Q: What is the starting design, and how does it sit on its target?

A: It is a nanobody against the bacterial protein F102, with residues numbered sequentially along each chain. Structures and binding changes alike come from a prediction model's assessment of each variant, not from measurement.

Target: MMRDMDLIRLIVLKVDQNDPNGPIEGYTKDEIKYNCMQAIEMGLLKGKVLKDSRRSTPVPANVLLEDLTPAGHDFIDGIQSESNWHKVKDYLLAGGKQITIETIKAAIRALFGAS

Starting nanobody: QVQLVESGGGLVQAGGSLRLSCAVSGRTVSSYSLGWFRQAPGKEREFVAGIYGPGGTTYVADSAKGRFTISRDNAKNSVYLQMDSLKPEDTALYYCAAAFVIVGDYQTRPEDYLYWGQGTQVTVSS

Modelled complex:
Amino acid sequence: MMRDMDLIRLIVLKVDQNDPNGPIEGYTKDEIKYNCMQAIEMGLLKGKVLKDSRRSTPVPANVLLEDLTPAGHDFIDGIQSESNWHKVKDYLLAGGKQITIETIKAAIRALFGAS
Amino acid sequence: QVQLVESGGGLVQAGGSLRLSCAVSGRTVSSYSLGWFRQAPGKEREFVAGIYGPGGTTYVADSAKGRFTISRDNAKNSVYLQMDSLKPEDTALYYCAAAFVIVGDYQTRPEDYLYWGQGTQVTVSS
């Protein structure tokens, strides 16, 4: 199971925009749970991870989401729209960069200027 | 942040009805898994009923099935527990609980919830 920055963005948006509605399309339940846990461990979200003590799996039994951290707000700033997110990803890929919190912030600065 | 306030408890005779309300502030009620729990003196907190996600799927504990109905009013940002055919064994402090869960199974354990109200007392006399 791998961290997915596209999915982490969608998860953070759901928490930030008070938009609880519906499943995140194109992902399995296990992918969503795993990446909710990753968003908490990366310090983007506050919440509680409930481990499944009956299974040997990296996927948590449940993830209870609370709110964004200050780092979570910084992370999502500038990539709330799909259009801006695609521009950021294209910029990073063209530059041969990995998609990380740090490279996303740098890309936002380069693409959208002083905000 | 998120706050839950229960109301509607009271004294009622066996066979009677009560409607409990849980007012949710801070976020839209449709975003949460919301559950009703109850706790009688000397007993552990017991799941009663839950309402989950935007679709409003419900689940009612076997002890309350056919007698209790959980519902949601998005306009009032509230969840209700309609309790009919009340019995003395329904006497307890009733709690509303909430958690934001993007995916998951029905949450019937207290640890599945982050936010808790202070409770409203229901007393059923025989």

In CDR3, Phe100 pairs backbone to backbone with the target's strand at Leu65, while Ile102 and Val103 lie against its helices. CDR1 reaches the target's Asn18 loop and Asp67, and CDR2 touches its Asn21.

Q: Trial 1 combines Ser31→Tyr, Ile102→Val and Leu114→Phe. What do the original residues touch?

A: Ser31 rests on the target's Pro20, Ile102 on its Ile11, Lys14, Ile24, Ile32 and Leu65, and Leu114 on its Lys48 and Leu64. Predicted affinity decreases sharply, and no reliable binding arrangement emerges. Valine may underfill the hydrophobic pocket, but either new aromatic ring could also be responsible.

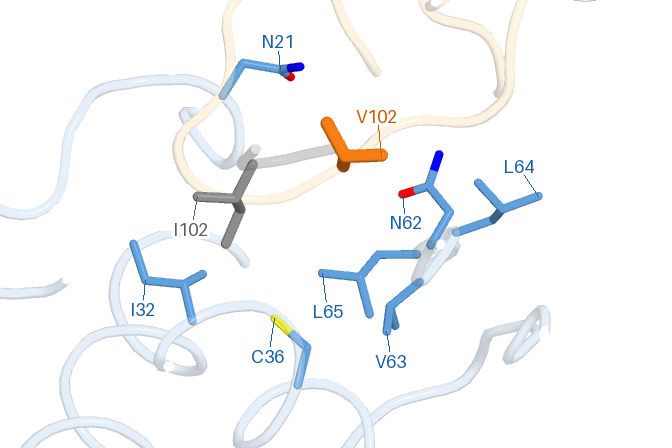
Ile102→Val near the target's Ile32, Cys36 and Leu65, with the old side chain gray, the new one orange and target residues blue. Only one of the repeated predictions is pictured each time, with dashes for its possible hydrogen bonds; the text goes by what most predictions agree on, which may be fewer bonds.

Q: What about Thr28→Glu, Ser31→Tyr and Asp112→Ile in trial 2?

A: Thr28 hydrogen-bonds to the target's Asn18, Ser31 meets its Pro20, and Asp112 grazes its Leu50, Asn62 and Leu64. The variant comes out far behind in the prediction, with no dependable placement. Tyr31 is common to both trials so far, making it a suspect without isolating it.

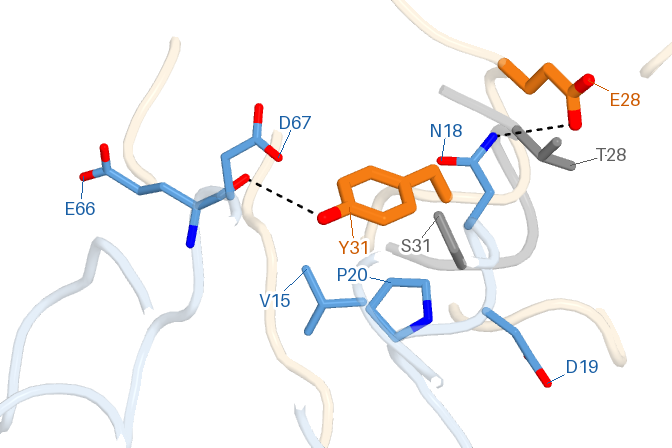
Ser31→Tyr and Thr28→Glu beside the target's Asn18, Asp19 and Pro20.

Q: Trial 3 pairs Val103→Glu with Asp112→Leu. How does it fare?

A: Val103 lies against the target's Lys29, Ile32 and Lys33, and Asp112 skims its strands. The pair is predicted to destabilize the complex greatly. Although glutamate might seem suited to those lysines, the model finds no convincing complex, so contacts cannot explain the loss.

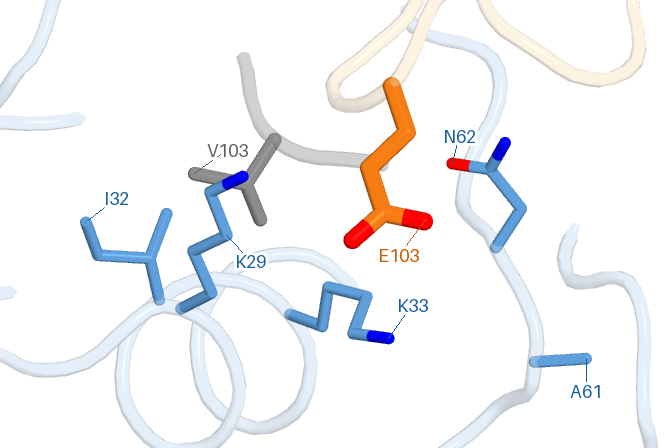
Val103→Glu near the target's Lys29, Ile32 and Lys33.

Q: And trial 4, Ile102→Leu with Val103→Ser?

A: Ile102 occupies the pocket between the target's helices and Leu65, with Val103 alongside at its Lys29, Ile32 and Lys33. Predicted binding is improved, and this becomes the current lead. Leu102 keeps the target's Ile11, Lys14 and Leu65, exchanging Ile24 and Ile32 for Cys36; Ser103 retains only its Lys33. Leucine's shape may fit better, or serine may suit the charged rim.

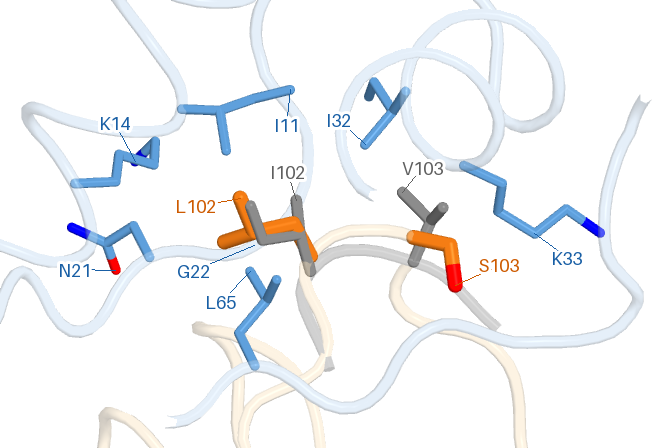
Ile102→Leu and Val103→Ser among the target's Ile11, Lys14, Lys33 and Leu65.

Q: Trial 5 brings Arg27→Leu and Val101→Trp to that lead. What happens?

A: Arg27 hydrogen-bonds to the target's Val15 backbone and Asn18, while Val101 brushes its Asn62, Val63 and Leu64. Predicted affinity drops steeply, and the nanobody's position becomes uncertain. Leucine cannot make arginine's side-chain hydrogen bonds, and tryptophan may crowd the strand.

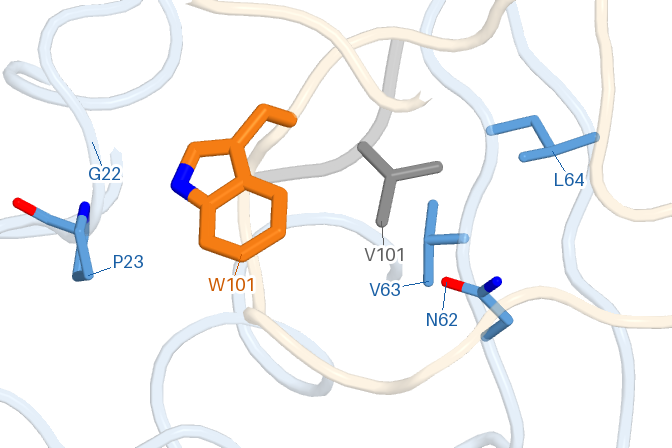
Val101→Trp beside the target's Asn62, Val63 and Leu64.

Q: What follows from Arg27→Asp and Phe100→His in trial 6?

A: Arg27 makes those same bonds, and Phe100 sits against the target's Lys14, Val15 and Leu65. This variant falls far behind in the prediction, without a trustworthy pose. Plausibly, aspartate is unwelcome near the target's Asp67, or histidine is too polar for the hydrophobic patch.

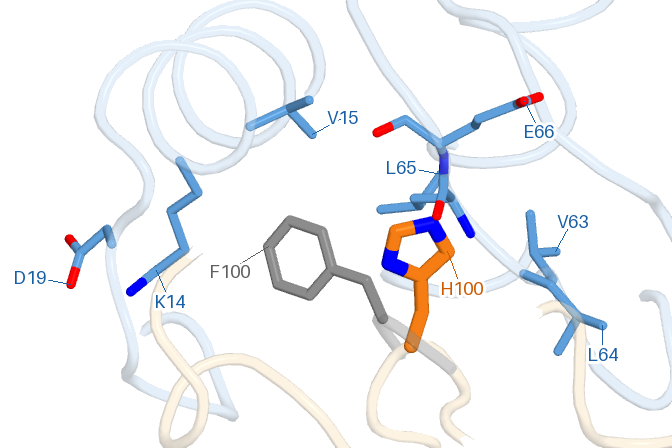
Phe100→His, overlaid on the earlier design's pose, near the target's Lys14, Val15 and Leu65.

Q: Trial 7 has Leu102→Phe, Asp105→Glu and Leu114→Ile. Where does it land?

A: Leu102 fills the pocket, Asp105 forms a salt bridge with the target's Lys29, and Leu114 touches its Leu64 and Glu66. Predicted binding is reduced. Phe102 additionally reaches the target's Ile24 and Ile32, and Ile114 keeps the same neighbors. However, Glu105 loses the salt bridge and the binder's Asp112 loses a hydrogen bond to the target's Asn62, perhaps outweighing the extra packing.

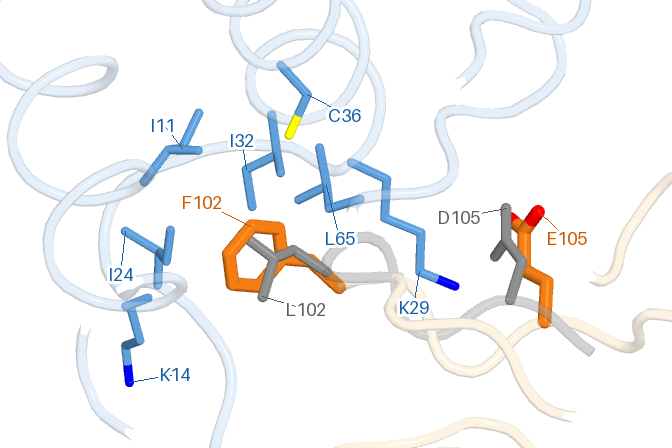
Leu102→Phe and Asp105→Glu with the target's Ile11, Ile24, Lys29 and Ile32.

Q: How about trial 8, with Thr28→Arg, Ser31→Ile and Asp112→Arg?

A: In the current lead, Thr28 is just within reach of the target's Asn18, Ser31 hydrogen-bonds to that residue, and Asp112 bonds to its Asn62. A large decrease in predicted affinity follows, with no credible docking. Losing serine's hydroxyl or reversing the charge at 112 could be the cause.

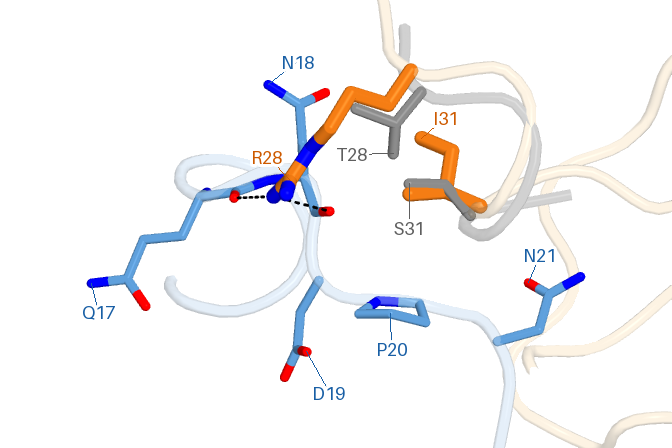
Ser31→Ile and Thr28→Arg by the target's Gln17, Asn18 and Pro20.

Q: Trial 9 makes Arg27→Tyr, Leu102→Met and Tyr113→Phe. What is the result?

A: Arg27 holds the target's Val15 and Asn18, Leu102 sits in its pocket, and Tyr113 lightly touches its Leu64. The set is predicted to be strongly destabilizing and yields no reliable structure. Removing Arg27 again may matter, though the other mutations cannot be cleared.

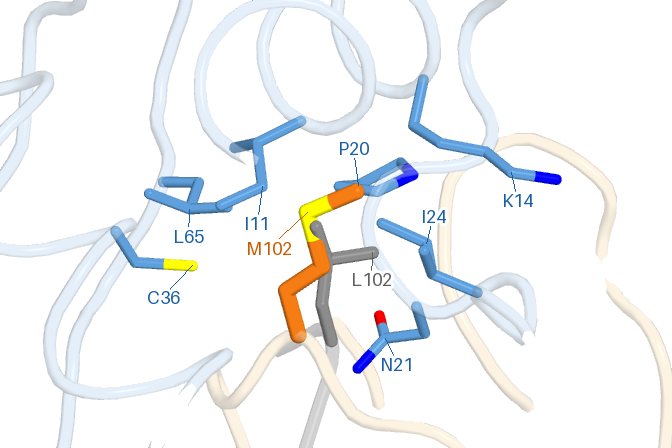
Leu102→Met among the target's Ile11, Lys14, Cys36 and Leu65.

Q: What do Ser31→Arg and Leu114→Gln do in trial 10?

A: Ser31 bonds to the target's Asn18, and Leu114 lies on its Leu64 and Glu66. Predicted affinity increases, making this the current lead. Arg31 hydrogen-bonds to the target's backbone at Val15, Gln17 and Glu66 and forms a salt bridge with its Asp67, while Arg27 gives up its own bond to Val15. Gln114 stays on the target's Leu64 and bonds to its Leu65 backbone. Both long, polar side chains probably help by reaching exposed backbone groups.

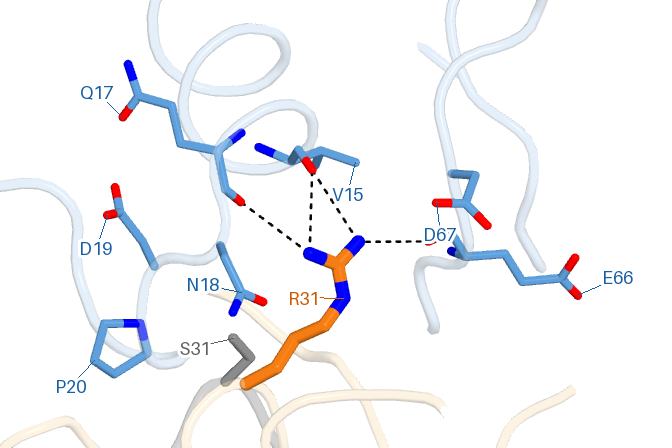
Ser31→Arg near the target's Val15, Gln17, Glu66 and Asp67.

Q: Trial 11 applies Arg31→Ser and Ser103→Val. How does that compare?

A: Arg31 carries the network just described, and Ser103 touches the target's Lys33. The variant comes out behind in the prediction. Ser31 only grazes the target's Pro20, and the binder's Gln107 and Asp112 lose hydrogen bonds to the target's Asn62. Val103 regains the target's Lys29 and Ile32 and bonds through its backbone to Asn62, apparently too little to replace arginine's network.

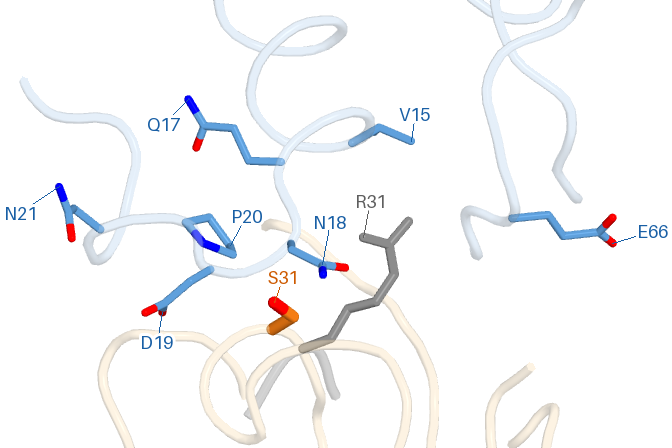
Arg31→Ser beside the target's Val15, Asn18, Pro20 and Glu66.

Q: And Tyr32→Phe, Pro54→Arg and Asp105→Glu in trial 12?

A: Tyr32 skims the target's Asn21, Pro54 rests on its Pro20, and Asp105 pairs with its Lys29. These mutations are predicted to stabilize the complex, and all are carried into the current lead. Arg54 keeps that proline contact and adds a salt bridge to the target's Asp19. Glu105 bridges to the target's Lys33, packs against its Lys29 and bonds through its backbone to Asn21. Phe32 makes no lasting contact. Charge pairing is the likely benefit, but Glu105 made no bridge in trial 7, so its value may depend on context.

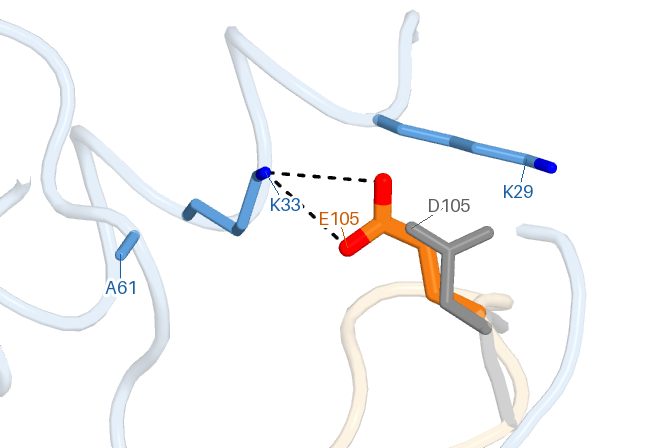
Asp105→Glu near the target's Lys29 and Lys33.

Q: Trial 13 introduces Phe100→Tyr and Glu105→Asp. What is predicted?

A: Phe100 lies on the target's Val15 and Leu65, and Glu105 engages its Asn21, Lys29 and Lys33. Predicted binding is reduced. Tyr100 adds hydrogen bonds to the target's Lys14 and Asp19 backbones, while Asp105 bridges only to its Lys29. Around the target's Asn21, the binder's Ser33, Tyr52 and Val101 lose contact as Ser30 and Arg31 gain it. That rearrangement may cost more than the new bonds provide.

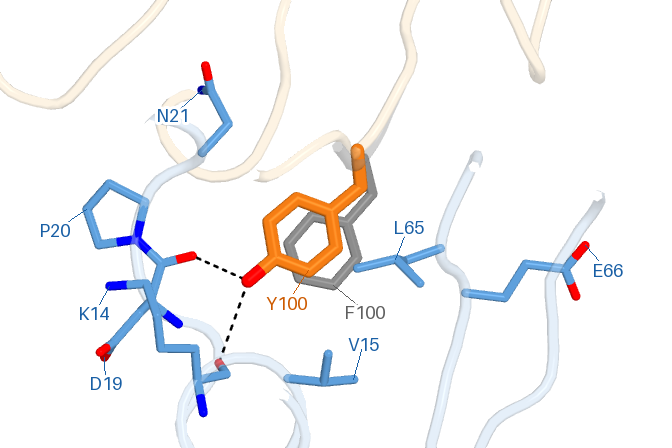
Phe100→Tyr among the target's Lys14, Asp19, Asn21 and Leu65.

Q: What about trial 14, with Phe100→Trp, Leu102→Ile and Gly104→Ala?

A: Phe100 and Leu102 flank the target's Leu65, and Gly104's backbone bonds to its Asn21. Predicted affinity decreases greatly. Trp100 spreads onto the target's Pro20 and Glu66, and Ile102 trades its Lys14 for Pro20, Ile24 and Ile32. Yet Ala104, Ser33 and Tyr52 all let go of the target's Asn21, suggesting that added bulk disturbs the fit around that loop.

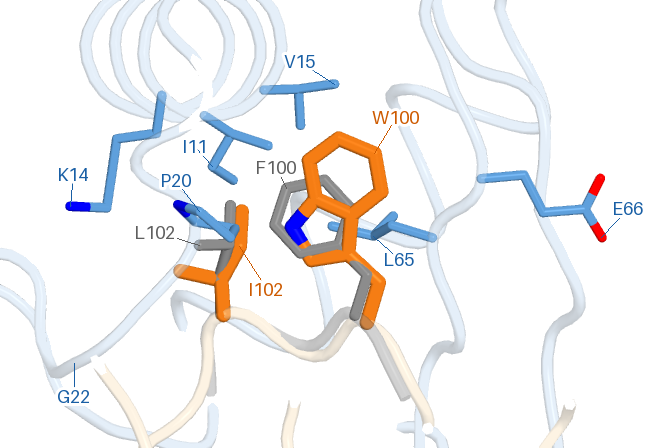
Leu102→Ile and Phe100→Trp with the target's Ile11, Val15, Pro20 and Leu65.

Q: Trial 15 combines Gly104→Asp, Arg109→Lys and Asp112→Thr. How does it do?

A: Gly104 bonds to the target's Asn21, Arg109 brushes its Ala61, and Asp112 bonds to its Asn62. The prediction puts it far behind, with no settled binding position. Position 104 may lack room for a side chain, and threonine may not replace aspartate's hydrogen bond.

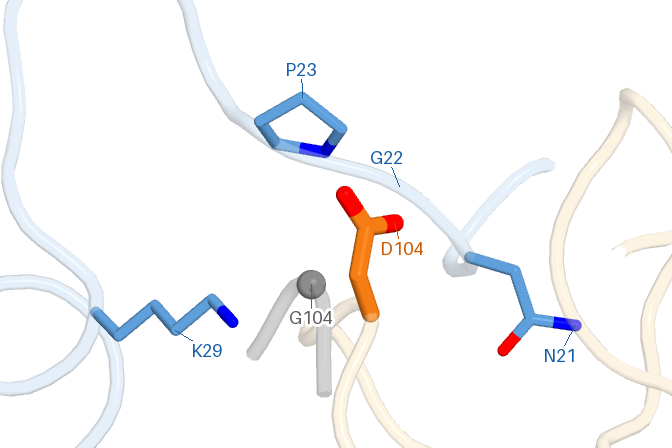
Gly104→Asp beside the target's Asn21, Gly22 and Pro23.

Q: What happens with Arg27→Pro and Tyr52→Leu in trial 16?

A: Arg27 now forms a salt bridge with the target's Asp67, and Tyr52 leans on its Asn21. Predicted binding is reduced. Neither replacement keeps a stable contact, and the binder's Ser33, Val101 and Ser103 also lose the target's Asn21, while Glu105 approaches its like-charged Asp30. Each change plausibly contributes.

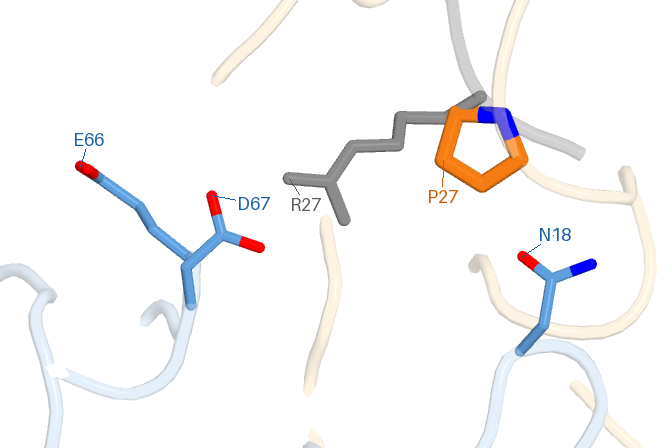
Arg27→Pro near the target's Asn18, Glu66 and Asp67.

Q: Which design is best overall?

A: The trial 12 design, which comes out far ahead of the start in the prediction and has a confidently modelled interface. It carries Ser31→Arg, Tyr32→Phe, Pro54→Arg, Ile102→Leu, Val103→Ser, Asp105→Glu and Leu114→Gln.

Final nanobody: QVQLVESGGGLVQAGGSLRLSCAVSGRTVSRFSLGWFRQAPGKEREFVAGIYGRGGTTYVADSAKGRFTISRDNAKNSVYLQMDSLKPEDTALYYCAAAFVLSGEYQTRPEDYQYWGQGTQVTVSS

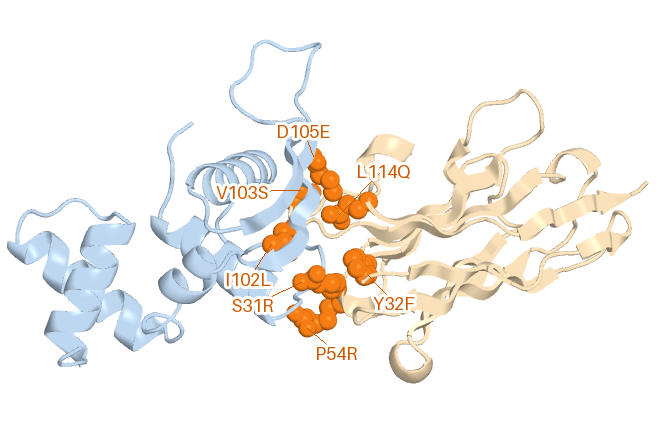
The whole final complex, target pale blue and binder pale orange, with side chains that differ from the start as orange spheres.

Q: What does this target want from a binder?

A: The predictions favor a hydrophobic center of moderate size: Phe100 paired with the target's Leu65 strand, and Leu102 against its Ile11, Lys14 and Leu65. Around that, they favor complementary polar groups: Arg27 for the target's Asp67, Arg31 for its Val15 and Glu66 backbones, Arg54 for its Asp19, Glu105 for its Lys33, Asp112 for its Asn62 and Gln114 for its Leu65 backbone. Ser33, Tyr52 and the small Ser103 and Gly104 help surround the target's Asn21.

They disfavor replacing Arg27, Phe100, Gly104 or Asp112, placing tyrosine or isoleucine at 31, and adding hydrophobic bulk at the expense of polar contacts. Because mutations always came in groups, these preferences remain inferences for any single position.